User: The target is a DUF5655 domain-containing protein from Taibaiella.

Target sequence: MQNNVTDTALIDAFKAGKSSHSLALFDHLLNICGSIGGTRLYPTKTMIGIGKGDKATVWITQIGKNFVHIVLPFSQAYTDNLCFQKIAQVPGQLQYNHHLRIFNNADLNEEIRHFLRLALDTTPASG

Starting binder: QEIKELAEFLRGYDDIELRLYLEQVLQNGDERLYKELIEVYEKFGFPDEKKKIFKYYIKKMKQ

Co-folded model of the target and the binder:
């Protein structure tokens, strides 16, 4: 068995055995992030990153039975937004990991799309 | 001692949060933090599942 895997193999392994509902949520999330423009996938052994530059700024950490779990790192804590089930401070850095779950396509509403855009546009540049 | 505080904080993470933290450390390429995390792993005890996570990422940090 090979120890090396391609990006496609990592994505396939992450999606393997998941419900059709949760896979549709995952695909819908990817389409939304792609529509913001210039996004790439950064698959790893256990999770899928999404970003516009040389690193991921949106993380899909789990395709659950009927949900997709998303983590958004920001330099401030958005404690007034009820969409986040957990906000975890990263030790030694000015970074807060914002956790949320989507259960239906409608959960990817204007508020969540705003935060996805905010995460993907970490350095707004005109160039 | 700052690395003791870091070890205690990471011990409180669940496994997914620890993986995410270490993945982001690799993504950022912060070599000072690599040294601190290697020291955390070598000097402080973690449950077996967290040890497996650390081993994977420490190997990548040393490359």
């Amino acid at each position: 068995m090979q120890n090396n895997v391609t990006d496609t193999a990592l994505i396939d392994a992450f999606k393997a055995g998941k419900s059709s509902h949760s896979l549709a949520l995952f695909d819908h999330l990817l389409n939304i992030c792609g529509s913001i423009g210039g996004t790439r996938l950064y698959p790893t052994k256990t999770m899928i990153g999404i970003g516009k530059g040389d690193k991921a700024t949106v993380w899909i950490t789990q395709i659950g039975k009927n949900f997709v779990h998303i983590v958004l790192p920001f330099s401030q804590a958005y404690t007034d937004n009820l969409c986040f089930q957990k906000i975890a401070q990263v030790p030694g850095q000015l970074q807060y990991n914002h956790h949320l779950r989507i259960f239906n396509n409608a959960d990817l509403n204007e508020e969540i799309r705003h935060f996805l855009r905010l995460a993907l546009d970490t350095t707004p540049a005109s160039g | 001692q700052e690395i003791k505080e870091l070890a205690e904080f990471l011990r409180g993470y669940d496994d997914i949060e620890l993986r995410l933290y270490l993945e982001q450390v690799l993504q950022n390429g912060d070599e000072r933090l690599y040294k601190e995390l290697i020291e955390v792993y070598e000097k402080f005890g973690f449950p077996d599942e967290k040890k497996k996570i650390f081993k994977y990422y420490i190997k990548k940090m040393k490359q």

Advisor: All structures and binding effects here are computational predictions, not experimental measurements.

User: What does the binder swap Gln27→His do?

Advisor: Predicted affinity is higher. Gln27, on helix 2, rests against the target's Lys55 and Ala56 and hydrogen-bonds to the Ala56 backbone. Histidine keeps all that and also reaches Tyr42 and Trp59, whose aromatic side chains probably suit its flat ring. This variant becomes the template for further swaps.

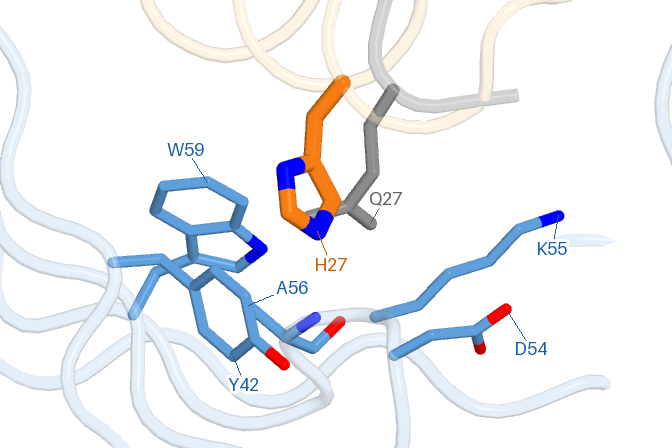
Gln27→His near the target's Tyr42, Lys55, Ala56 and Trp59, with the old side chain gray, the new one orange and target residues blue. In every panel, a dashed line is a polar contact in that particular model; the text counts only contacts that most of the models share.

User: What about Leu20→Asp, in the same helix?

Advisor: The variant is far less likely to bind, by the model. Leu20 lies against the target's Trp59, Val71 and Asn97, whereas aspartate yields no reliable placement of the binder. Burying a charge on this largely nonpolar patch is probably costly.

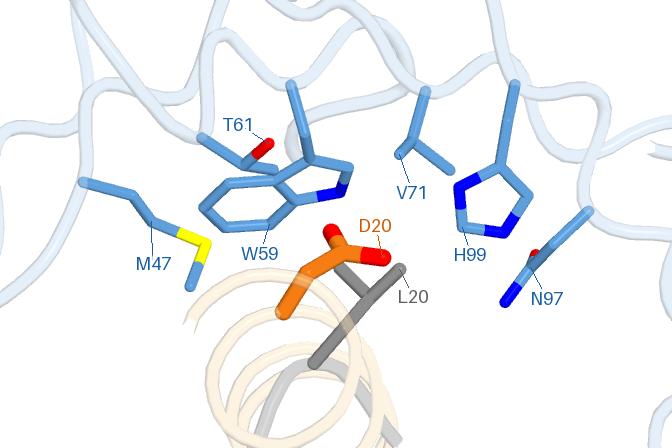
Leu20→Asp with the target's Met47, Trp59, Val71 and Asn97.

User: And Asn28→Gln?

Advisor: Predicted affinity is about the same. Asn28 only grazes the target's Lys55. The longer glutamine also brushes Gln93 and Gln95, apparently too lightly to matter, and the template keeps asparagine.

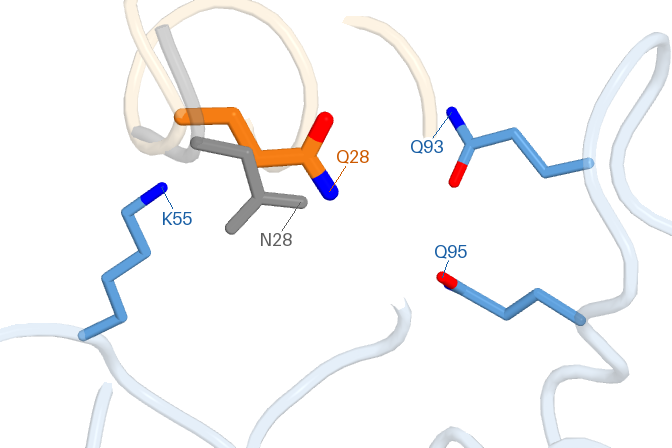
Asn28→Gln beside the target's Lys55, Gln93 and Gln95.

User: How does Tyr21→Phe fare?

Advisor: It scores below the template. Either ring sits against the target's Val90 and Pro91, so the contacts do not explain why losing the hydroxyl hurts. Tyrosine stays.

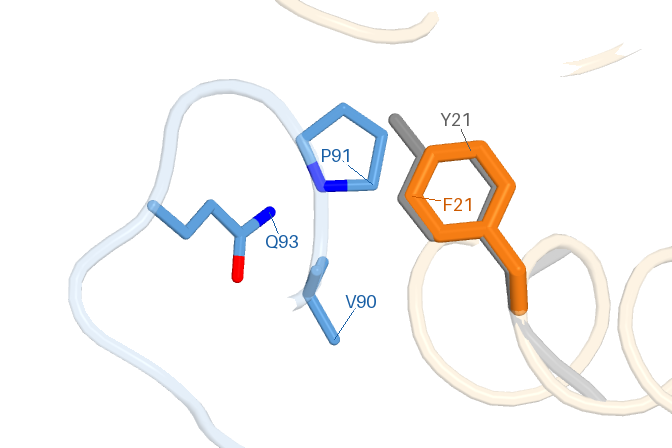
Tyr21→Phe next to the target's Val90, Pro91 and Gln93.

User: What happens with Gln24→Met?

Advisor: The modelled interface improves. Gln24 leans on the target's Trp59 and hydrogen-bonds to Gln95 and Asn97. Methionine gives up those bonds but keeps Trp59 and adds Pro73, suggesting that flexible, nonpolar packing is worth more here. The template now carries Met24 and His27.

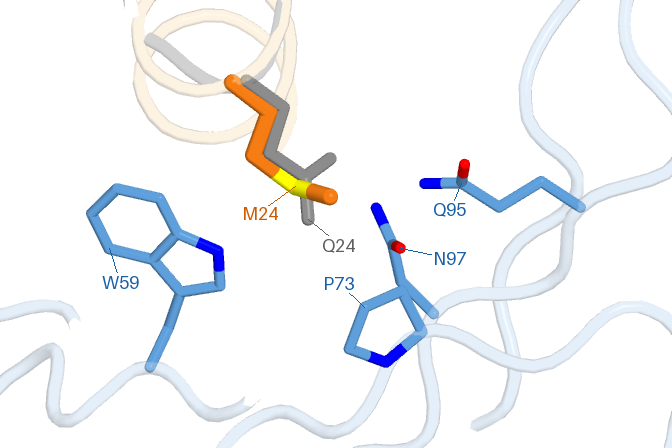
Gln24→Met among the target's Trp59, Pro73, Gln95 and Asn97.

User: And Tyr56→Glu, over on the binder's helix 4?

Advisor: Predicted affinity is lower. Tyr56 lies against the target's Lys45, while glutamate only skims Thr46 and forms no salt bridge with the lysine. A broad ring seems the better partner for that long side chain, and it is retained.

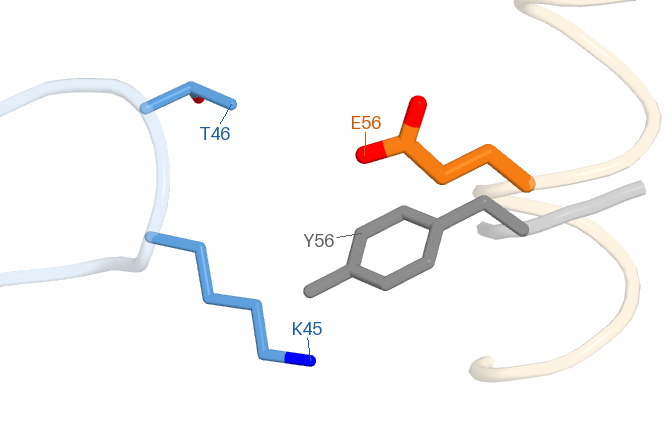
Tyr56→Glu near the target's Lys45 and Thr46.

User: What if Arg19→Lys, Leu20→Asp and Asp30→Asn come together?

Advisor: That variant scores far below the template and has no dependable bound pose. In the template, Arg19 touches the target's Thr46, Leu20 now sits against Met47, Val71 and Asn97, and the loop residue Asp30 has no lasting contact. Asp20 could account for the loss, given its earlier effect alone, so little is learned about the other swaps.

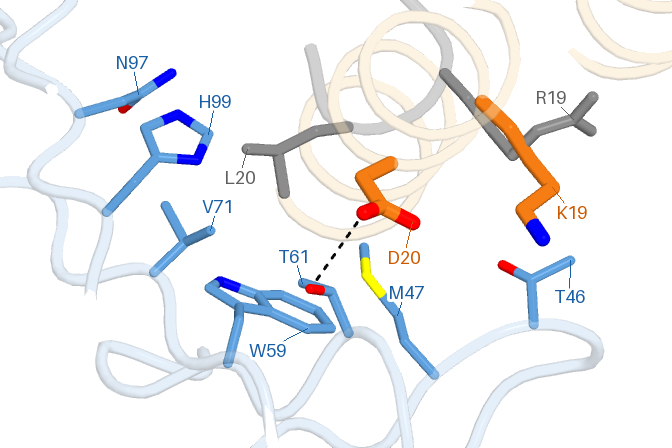
Leu20→Asp and Arg19→Lys with the target's Thr46, Met47, Val71 and Asn97.

User: What does Met24→His do?

Advisor: The modelled interface deteriorates sharply. Methionine fits against the target's Trp59 and Pro73, but with histidine the binder finds no convincing position. Since glutamine is tolerated here, the rigid ring may be more of a problem than polarity.

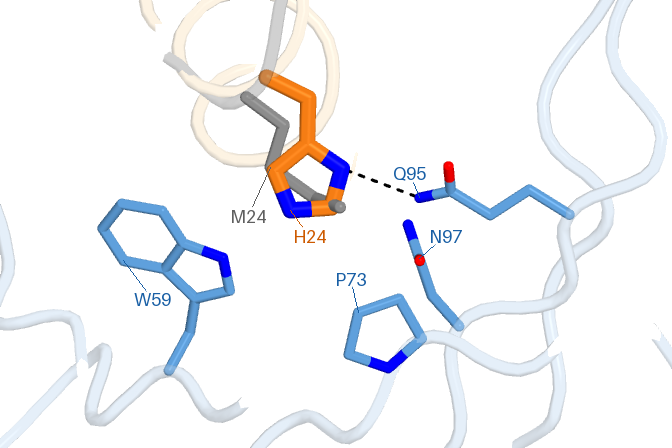
Met24→His beside the target's Trp59 and Pro73.

User: How about Tyr13→Ile, in the loop before helix 2?

Advisor: Predicted affinity is much lower. Tyr13 hydrogen-bonds to the backbone of the target's Gln89, and the isoleucine variant cannot be placed with confidence. The shorter, branched side chain has no hydrogen-bonding group, which may cost the loop its anchor.

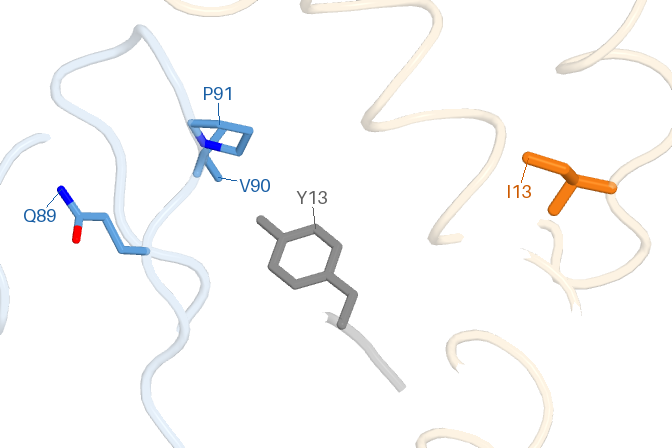
Tyr13→Ile, laid onto the earlier design's pose, with the target's Gln89, Val90 and Pro91.

User: And Glu23→His?

Advisor: By the model, this variant is much less likely to bind. Glu23 hydrogen-bonds to the target's Thr44 and nestles against Met47 and Trp59; histidine leaves the pose uncertain. Its ring probably cannot reproduce glutamate's slim stem and hydrogen-bond-accepting tip.

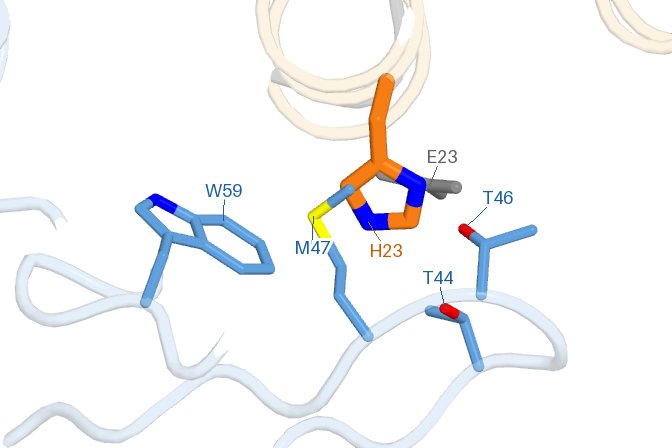
Glu23→His near the target's Thr44, Thr46, Met47 and Trp59.

User: What comes of combining Leu20→Asp, Asp30→Asn and Arg32→Glu?

Advisor: Predicted affinity is far lower, with no trustworthy pose. Neither Asp30 nor Arg32, on helix 3, touches the target consistently. Replacing the leucine that covers the target's Met47 and Val71 is the likeliest cause.

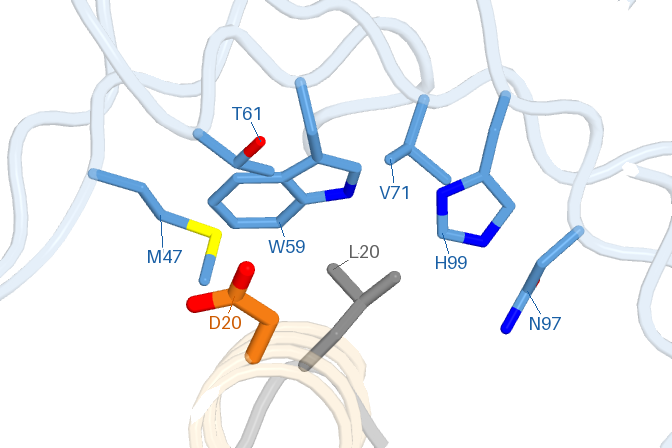
Leu20→Asp among the target's Met47, Trp59, Val71 and Asn97.

User: And Leu20→Asp alone, on the template with Met24?

Advisor: It scores far below the template. Leucine's fit against the target's Met47, Val71 and Asn97 again gives way to an unsettled pose. This swap by itself is thus enough to explain how those combinations fare.

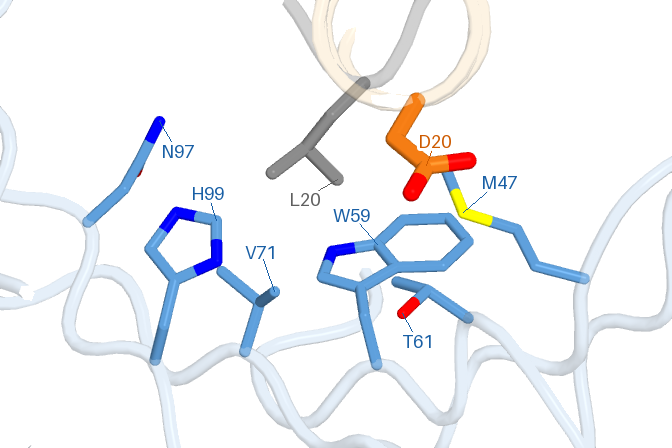
Leu20→Asp facing the target's Met47, Val71 and Asn97.

User: What about Glu23→Arg?

Advisor: The modelled interface deteriorates greatly. Arginine still touches the target's Thr44, Met47 and Trp59, but the hydrogen bond to Thr44 disappears. The binder's Arg19 also loses the target's Thr46, and its Tyr56 loses Lys45. Taken with the histidine variant, this suggests that the site needs glutamate's shape and acceptor group.

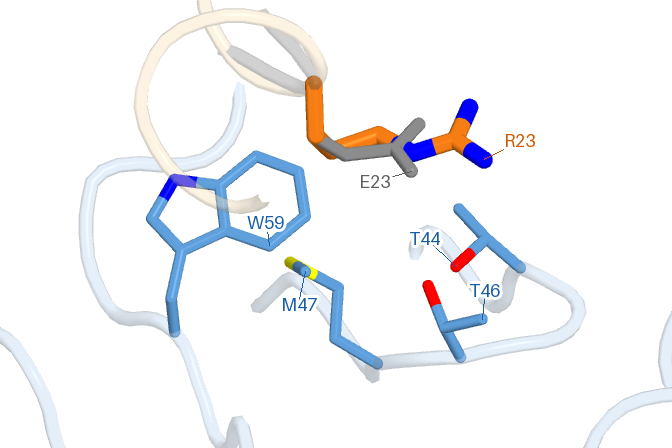
Glu23→Arg with the target's Thr44, Thr46, Met47 and Trp59.

User: How does Tyr21→Phe do with Met24 present?

Advisor: Predicted affinity is lower here too. The ring still meets the target's Val90 and Pro91, leaving the preference for tyrosine consistent but unexplained.

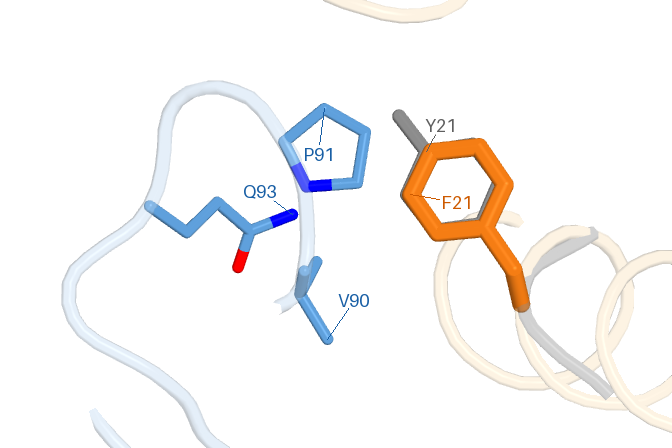
Tyr21→Phe beside the target's Val90 and Pro91.

User: And Leu20→His?

Advisor: The binder is far less likely to bind, by the model. Histidine keeps the target's Met47 and Val71 and trades Asn97 for Trp59 and Thr61. Elsewhere, the binder's Tyr13 loses its hydrogen bond to Gln89, its Asp14 a salt bridge to Lys86, and its Glu17 the contact with Ala88. A polar ring may shift the binder, and like aspartate it seems a poor substitute for a nonpolar side chain.

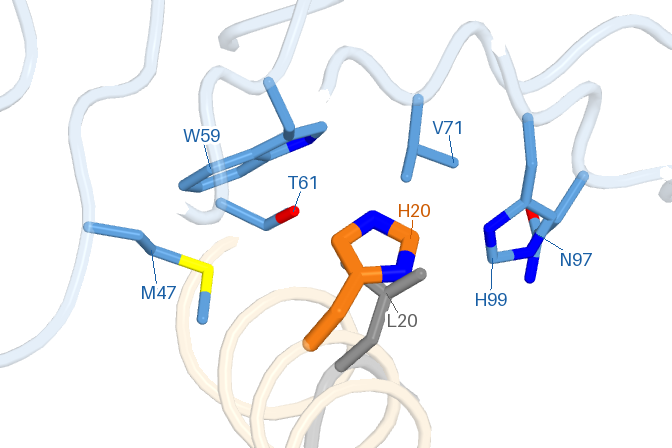
Leu20→His among the target's Met47, Trp59, Thr61 and Val71.

User: What do Leu20→Asp, Asp30→Asn and Tyr56→Glu do together?

Advisor: The variant scores far below the template, and no reliable complex emerges. It replaces both the leucine on the target's Met47 and Val71 and the tyrosine on Lys45. Each of those swaps is unfavorable alone, so any effect of Asn30 is masked.

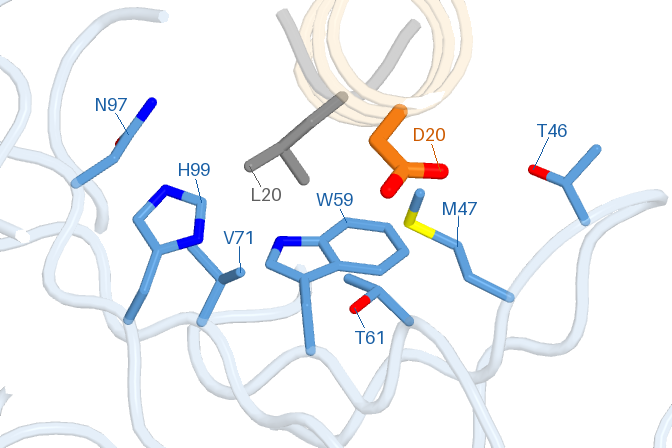
Leu20→Asp near the target's Thr46, Met47, Trp59 and Val71.

User: And Ile16→Lys with Asn28→Gln and Asp30→Asn?

Advisor: Predicted affinity is higher, and this variant becomes the template. Ile16 has no steady contact in the preceding template, while lysine sits near the target's Arg101, a pairing of like charges that would normally repel. Gln28 only brushes the target's Lys55, Gln93 and Gln95, and position 30 still makes no lasting contact. The contacts do not explain the gain, and no single swap can be credited.

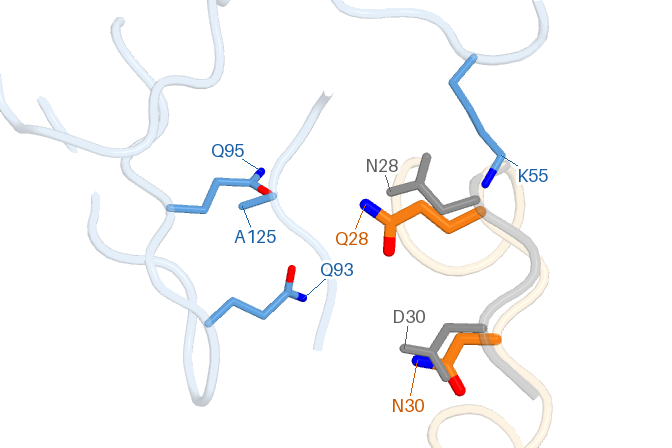
Asn28→Gln and Asp30→Asn with the target's Lys55, Gln93, Gln95 and Ala125.

User: Which design is best overall?

Advisor: That last variant, carrying Ile16→Lys, Gln24→Met, Gln27→His, Asn28→Gln and Asp30→Asn. It scores far above the starting binder, and its interface is predicted with confidence.

Final sequence: QEIKELAEFLRGYDDKELRLYLEMVLHQGNERLYKELIEVYEKFGFPDEKKKIFKYYIKKMKQ

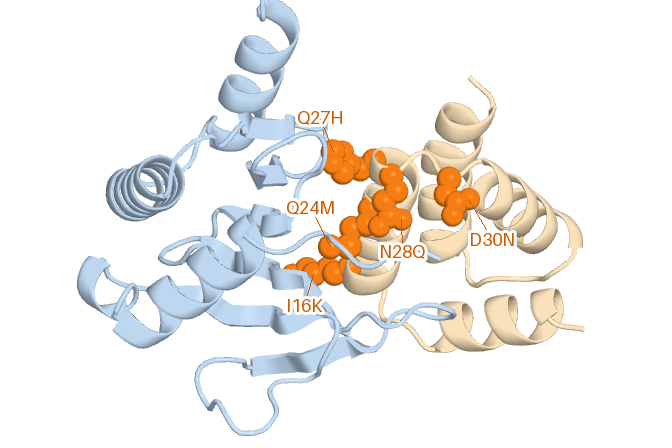
The whole final complex, with the target pale blue, the binder pale orange and side chains that differ from the start as orange spheres.

User: What does this target want from a binder?

Advisor: The predictions favor an interface carried by the binder's helix 2. They prefer nonpolar leucine at 20 against the target's Met47 and Val71, flexible methionine at 24 against Trp59 and Pro73, and histidine at 27 beside Tyr42 and Trp59. Glutamate at 23 supplies hydrogen bonds to the target's Thr44 and Thr46.

Around that core, they favor binder tyrosines at 13, 21 and 56, meeting the target's Gln89 backbone, Val90 and Pro91, and Lys45 respectively. The binder's Asp14 and Glu17 form salt bridges with the target's Lys86, though neither is varied here. Lys16, Gln28 and Asn30 are supported only as a set.

The predictions argue against aspartate or histidine at 20, histidine or arginine at 23, histidine at 24, and replacing the tyrosines with isoleucine at 13, phenylalanine at 21 or glutamate at 56.